# Mutating a nanobody against a Streptomyces lipoprotein

The target is a secreted protein/lipoprotein from Streptomyces.

Target sequence: MTRTPTKNRWRKLAFACAVSALAVGCTTNEPTSQKPPTTPPTSTPTTAPPKTEAPADPVETAKKEAIATYLSHWKEAEKRYADKAGKAGDLKKYAAAAALAQVETDSANLRKKNAVILGTVTVDNPAATSADINRKIPNVIILSCLDVSRWTVTDTDTQKPAALPKNRLLRYAIKATVEKWPEGWRVIRDEPQGKKC

Starting nanobody, numbered sequentially like the target: QVQLQESGGGLVQAGGSLRLSCAAAGRTSSIYGMGWFRQAPGKEREFVGTMILRSGGTYYADSVKGRFIISRDNAKNTVYLQMNSLKPEDTAVYYCAASGFHNLPDWLFDYWGQGTQVTVSS

The predicted pose of the binder on its target:
């Protein structure tokens, strides 16, 4: 019995090495055929759905674009919150309606307190839970975990950090509504759900 | 504009209980967090506890955890502080505070009440 087997250790790594071995024995630079699954045909392919070049899935495209818009909205909000003049960040490029008003209100309240928020927001695991693209104004609902744990609040006159409650929420569930307007997608609502995630 | 009014303060013996109320009036749909702070004479104001209004989640300072309970009446825009097992060290003016920050409802507080005195005698 073996105390053998270093081989098996290699086999664990071999899952990655199997890819390497494939590279070694085979020259697999690319299949001959283009792209794709291409294989051969073992001929199994597939599967061939109709060959039109229609885009893959308009619903999935809308979901991806709405999520990208939501991420961009938070990048602009970060700029606005970090600016003591309350002017940075092109909020209207990615937000409108209640979502725009919320960031503008929070920014104005920061200025009244002579404060800025520094740091980044992470939008974790954004999931488009619905998409309705057959309406006159298409919309997508996104549920995410918003992580603000890297935020600090700094007094702009003294440059000292604010004292903050120790048990404050640092990550919480948030539900966004994103609509496709003529000039592009806009976050129109962004609703903290008041729950940890 | 939000106005906060505390009530329910008073004198109580050590070991007793007292319930404070904080009623919010005005544009109450624009507040997202409410909390309690206290200040004893000659000391800095200290955090007691807070509630995030959308979730009902509550958070407390270590010195009061297990003895104080924050609750609310949704219909009346009112939060309460139930204070049990009171100690002379709990003697202070208690302040209600509220946050108008949508994304920071338990971080920064914009509105403050005038305070209510709680005195715990030995």

All structures and binding changes here come from computational modelling of the interface, not from measurement.

## CDR3 and the target's helical face

What does Asn103→Gly do in the binder's CDR3 loop?

It is predicted to destabilize the complex, so the starting design remains the parent, the best so far. Glycine keeps the backbone hydrogen bonds to target Asp106 and Tyr172, but loses asparagine's packing against Trp74 and side-chain bonds to Tyr81 and Asp106. This site appears to benefit from a side chain.

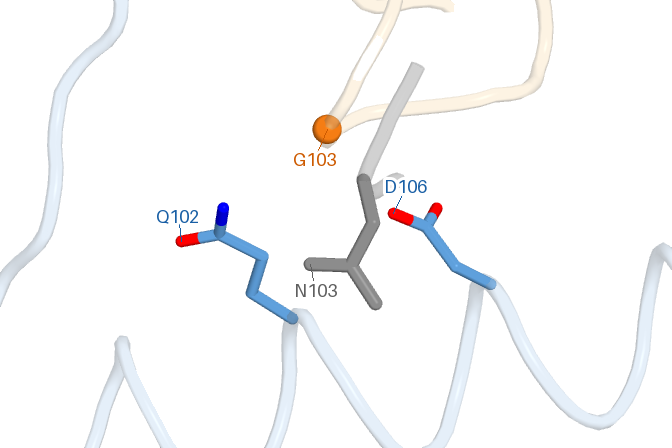
Asn103→Gly near target Gln102 and Asp106, with the old side chain gray, the new residue orange and the target blue. Here and below, any dashes link polar atoms that lie close in one sampled model; the discussion ignores those that don't recur across predictions.

How does Gly100→Lys, earlier in the same loop, fare?

Predicted binding is stronger, and this design becomes the parent. Where glycine only grazes the target, lysine lies against Asn109 and makes a backbone hydrogen bond to it. Binder Ile52 and Tyr59 gain contacts too. These gains seem to outweigh the nearby positive charge of target Lys112.

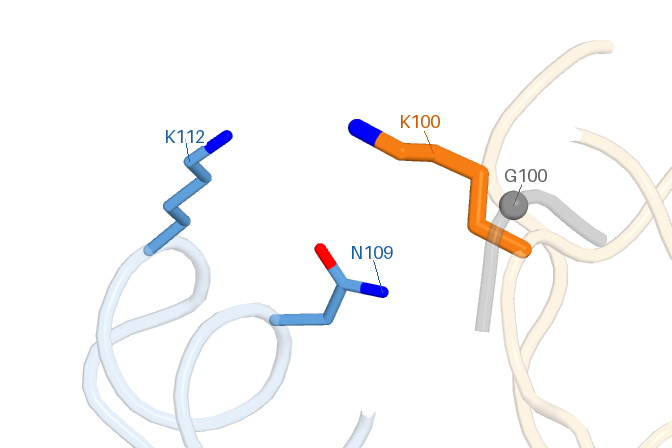
Gly100→Lys beside target Asn109 and Lys112.

What follows from Phe101→Tyr/Leu108→Met, both in CDR3?

The pair is expected to reduce affinity sharply and is discarded. In the parent, Phe101 rests against target Asp106, Asn109, Leu110 and Lys113, while binder Leu108 makes only glancing contact. The variant cannot be placed reliably, so contacts do not explain the loss.

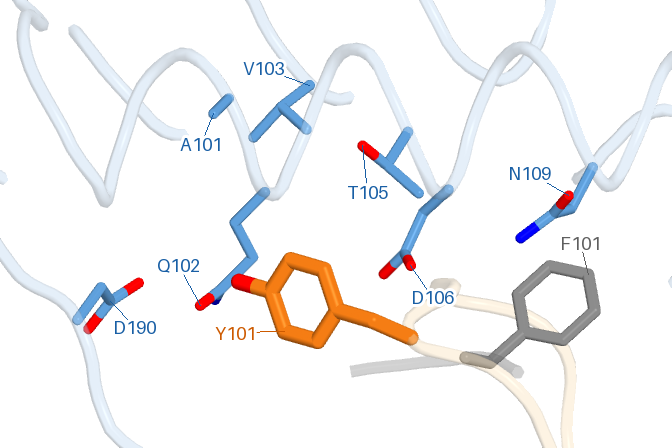
Phe101→Tyr overlaid on the parent's pose, near target Thr105, Asp106 and Asn109.

## The hydrophobic patch and target Lys113

What happens with Trp107→Tyr/Asp110→Tyr, further along CDR3?

This design is computed to be very unfavorable, and the parent stays. Tryptophan spans target Val148, Trp151, Val153, Leu164, Arg168 and Leu170 and hydrogen-bonds to the Leu169 backbone; the smaller tyrosine keeps only Leu164. Binder position 110 trades its salt bridge with target Lys113 for packing there and a bond to the Asn109 backbone. Either loss could matter.

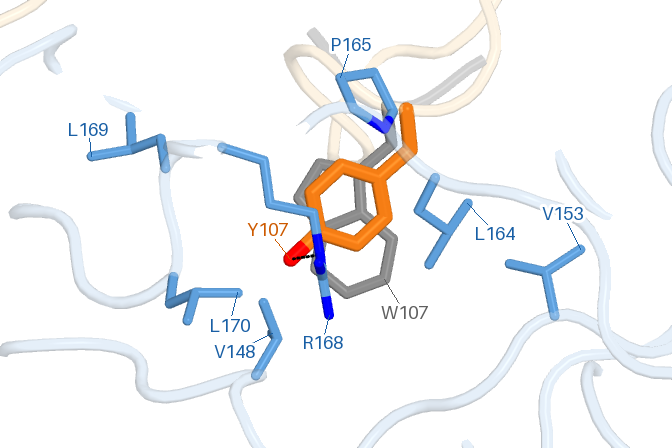
Trp107→Tyr with target Val148, Val153, Leu164 and Arg168.

And Gly57→Ser/Trp107→Gly, spanning CDR2 and CDR3?

Predicted binding is about unchanged, and the parent is kept. Gly107 gives up nearly all of tryptophan's contacts, while Ser57 gains a hydrogen bond to the backbone of target Gln193. The binder shifts, and its Phe47 backbone bonds to target Asn167. Rearrangement may compensate, but the contacts do not fully explain this tolerance.

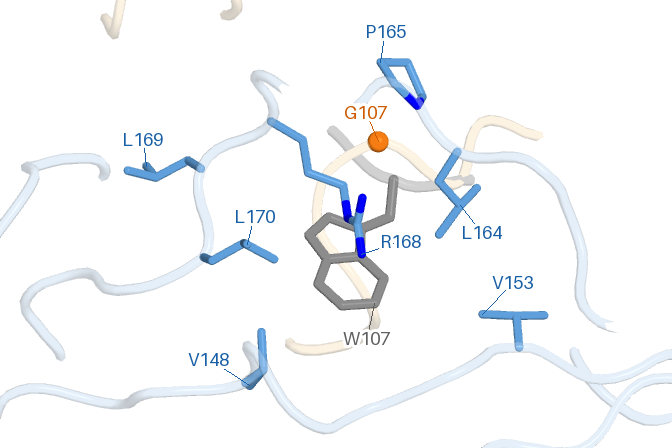
Trp107→Gly with target Val153, Leu164 and Leu169.

How does the complex respond to Phe101→Trp/Asp110→Gln in CDR3?

Predicted binding is much weaker, so neither mutation is retained. No dependable structure emerges. A larger ring might crowd the target helix, and neutral glutamine cannot form aspartate's salt bridge with target Lys113, but both explanations are conjecture.

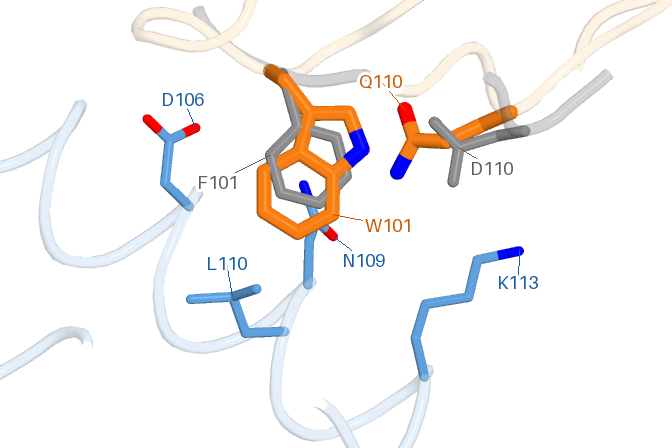
Phe101→Trp/Asp110→Gln with target Asp106, Asn109, Leu110 and Lys113.

## The CDR3 tip and the CDR2 flank

What is the effect of Asn103→Trp/Asp106→Trp/Asp110→Val, all in the binder's CDR3?

Together they are predicted to destabilize the complex and are dropped. Trp103 adds packing against target Tyr81, Gln102 and Val103. However, binder Trp106 loses the hydrogen bond to the backbone of target Leu169, and binder Val110 touches target Lys113 without a salt bridge. The extra bulk apparently fails to repay the lost polar interactions.

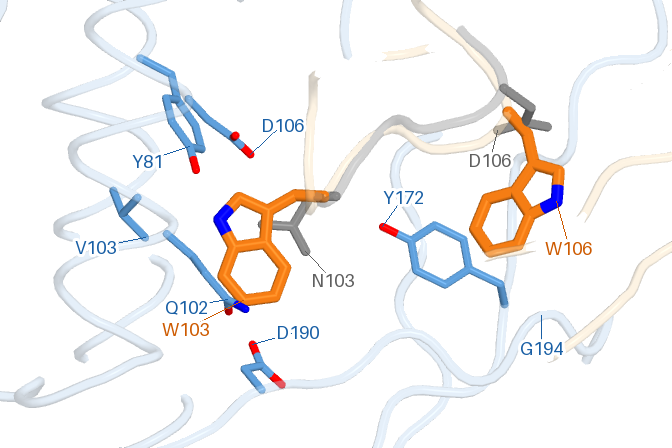
Asn103→Trp/Asp106→Trp among target Tyr81, Gln102, Tyr172 and Gly194.

Where does Tyr59→Asn/Asn103→Glu, in CDR2 and CDR3, leave the design?

It is computed to be roughly neutral, leaving the parent in place. Asn59 preserves tyrosine's contacts with target Asn167 and Leu169. Glu103 still meets target Trp74 and adds a hydrogen bond to Gln102, but approaches the negative charge of Asp190. Gains and costs may cancel.

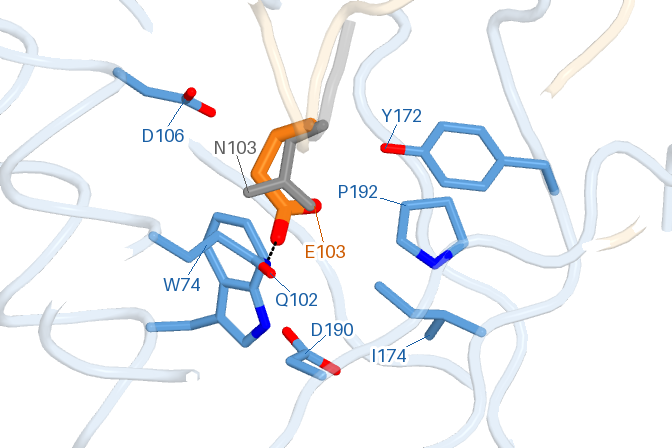
Asn103→Glu near target Trp74, Gln102 and Asp190.

What about Tyr59→Pro/His102→Tyr, in the same two loops?

Expected affinity is about the same, and the parent stays. Pro59 keeps contact with target Leu169 but loses the bond to the Asn167 backbone. Tyr102 exchanges histidine's side-chain bond to target Asp106 for one to the Asp190 backbone, and binder Arg54 gains a salt bridge with target Glu191. This looks like an even trade.

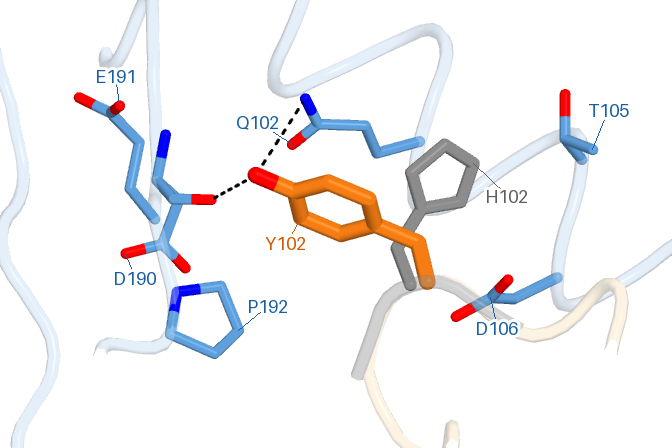
His102→Tyr with target Gln102, Asp106, Asp190 and Pro192.

## Around the target's Leu164–Leu170 loop

How does Thr58→Ser/Tyr59→Lys/Asp106→Leu, across CDR2 and CDR3, compare with the parent?

It is predicted to destabilize the complex greatly and is set aside. Binder position 58 remains peripheral. Lys59 and Leu106 both touch target Leu169, but lose the hydrogen bonds to the target backbone at Asn167 and Leu169 respectively, and the binder shifts. Leucine's side chain cannot hydrogen-bond, and releasing both ties may loosen the hold on this loop.

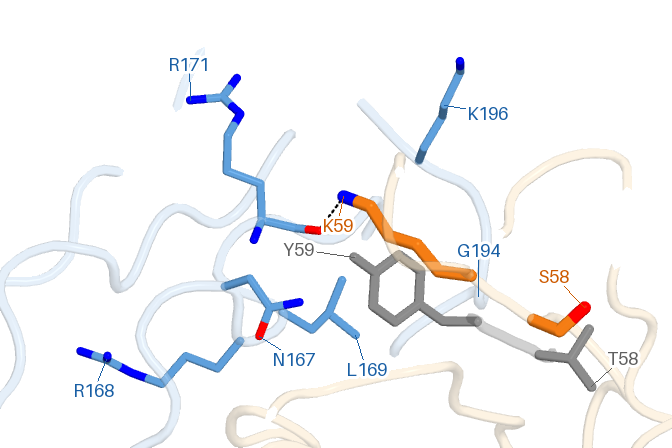
Thr58→Ser/Tyr59→Lys near target Asn167, Leu169, Gly194 and Lys196.

What does Phe101→Arg/Trp107→Leu do in CDR3?

It is computed to be highly unfavorable and is not carried forward. It replaces two aromatic residues that cover the target's helix and hydrophobic patch in the parent. Lost packing is plausible, but the new binding mode is too uncertain to show a cause.

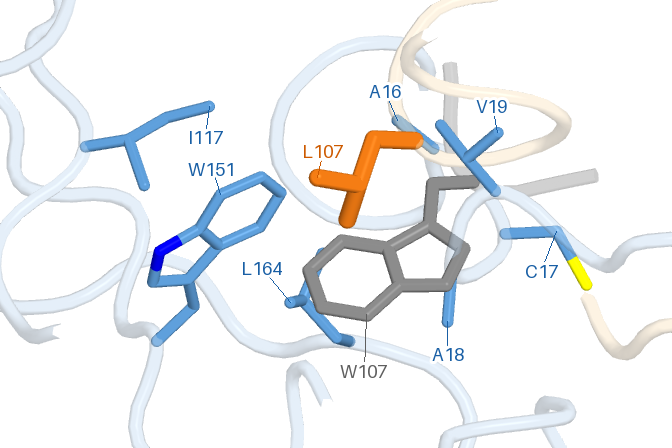
Trp107→Leu with target Ile117, Trp151 and Leu164.

What comes of Ser55→Gly/Asp106→Ser, in CDR2 and CDR3?

The pair is expected to enhance affinity, giving a new parent. Position 55 has little contact to lose. Ser106 keeps aspartate's contact with target Arg168 and its bond to the Leu169 backbone, so a small neutral side chain seems sufficient. Binder Pro105 now meets target Tyr172, and binder Phe47 bonds to target Asn167. Neither mutation can be credited alone.

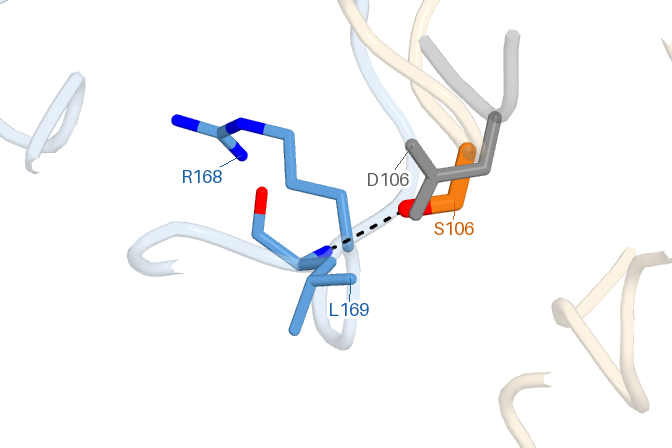
Asp106→Ser beside target Arg168 and Leu169.

What happens with Trp107→Ala by itself in CDR3?

Predicted binding is weaker, so tryptophan stays. Alanine loses the hydrophobic packing and the bond to target Leu169, making only a backbone hydrogen bond to Arg168 as the binder shifts. The large ring probably contributes, although the earlier glycine design suggests its loss can be offset.

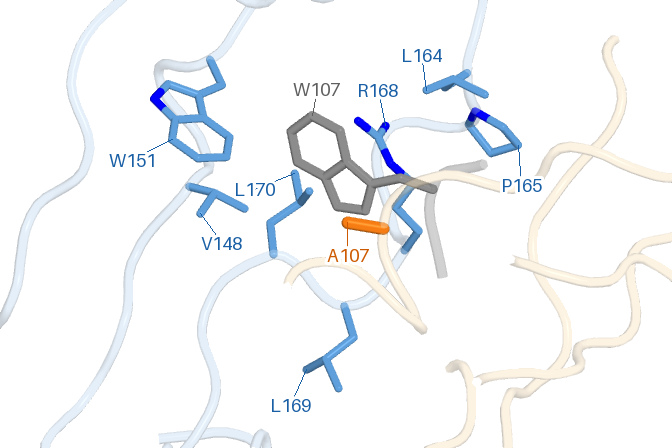
Trp107→Ala with target Val148, Trp151, Leu164 and Arg168.

## Around target Trp151 and Val153

How does Gly57→Ile/Asn103→Leu/Phe109→Tyr, in CDR2 and CDR3, fare?

It is predicted to stabilize the complex and becomes the parent. Leu103 leaves target Trp74 to nestle against Tyr81, Asp106 and Trp151, a largely aromatic setting that may suit leucine. Binder Ile57 now packs against target Gln193, while position 109 still only brushes target Lys113. Framework Glu44 gains a salt bridge with target Lys166. The mutations' separate contributions are unknown.

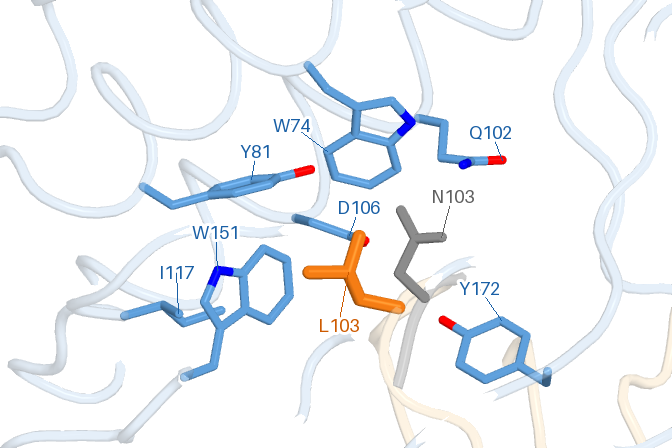
Asn103→Leu among target Trp74, Tyr81, Asp106 and Trp151.

What is the effect of Leu108→Val in CDR3?

It is expected to reduce affinity greatly, and leucine is kept. Leucine contacts target Val153, whereas valine lies against Pro165, Asn167 and Arg168 in a different binding orientation. The shorter, beta-branched side chain may fit the parent's arrangement poorly.

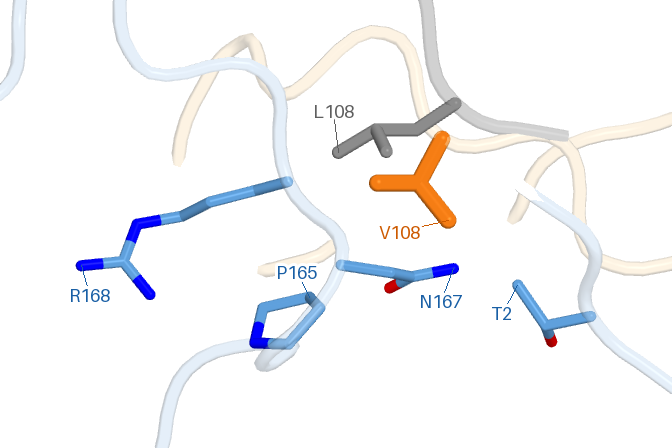
Leu108→Val with the parent overlaid on the new pose, near target Pro165, Asn167 and Arg168.

## The whole interface

The best design carries Ser55→Gly/Gly57→Ile/Gly100→Lys/Asn103→Leu/Asp106→Ser/Phe109→Tyr. Its predicted binding is much stronger than the starting nanobody's, and its interface is modelled with confidence.

Final sequence: QVQLQESGGGLVQAGGSLRLSCAAAGRTSSIYGMGWFRQAPGKEREFVGTMILRGGITYYADSVKGRFIISRDNAKNTVYLQMNSLKPEDTAVYYCAASKFHLLPSWLYDYWGQGTQVTVSS

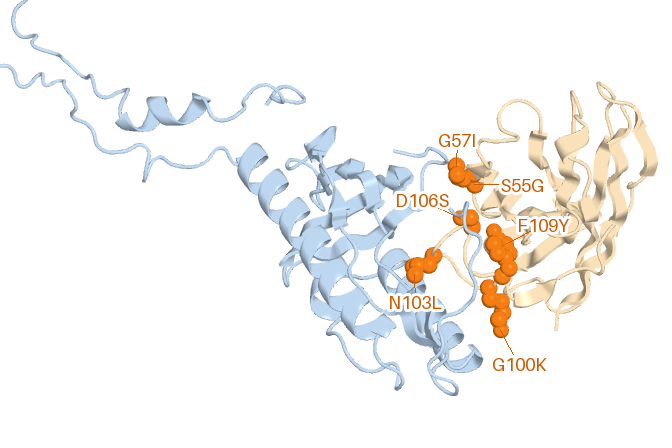
The final complex, with the target pale blue, the binder pale orange and the mutated side chains as orange spheres.

The predictions favor a CDR3 that joins the target's helical face to its hydrophobic patch. Against the helix, that means binder Lys100, Phe101, a ring such as histidine at 102, and Asp110 paired with target Lys113. Toward the patch, it means binder Leu103, Leu104, Trp107 and Leu108. A small hydrogen-bonding residue at binder position 106 holds the backbone of target Leu169. CDR2 adds packing through Ile57 and Tyr59, though position 59 tolerates some variation.

The predictions disfavor glycine at 103, alanine at 107 and especially valine at 108. Designs that replace binder Phe101 or Asp110, or put a large hydrophobic residue at 106, are also computed to be unfavorable, though that evidence comes only from combined mutations.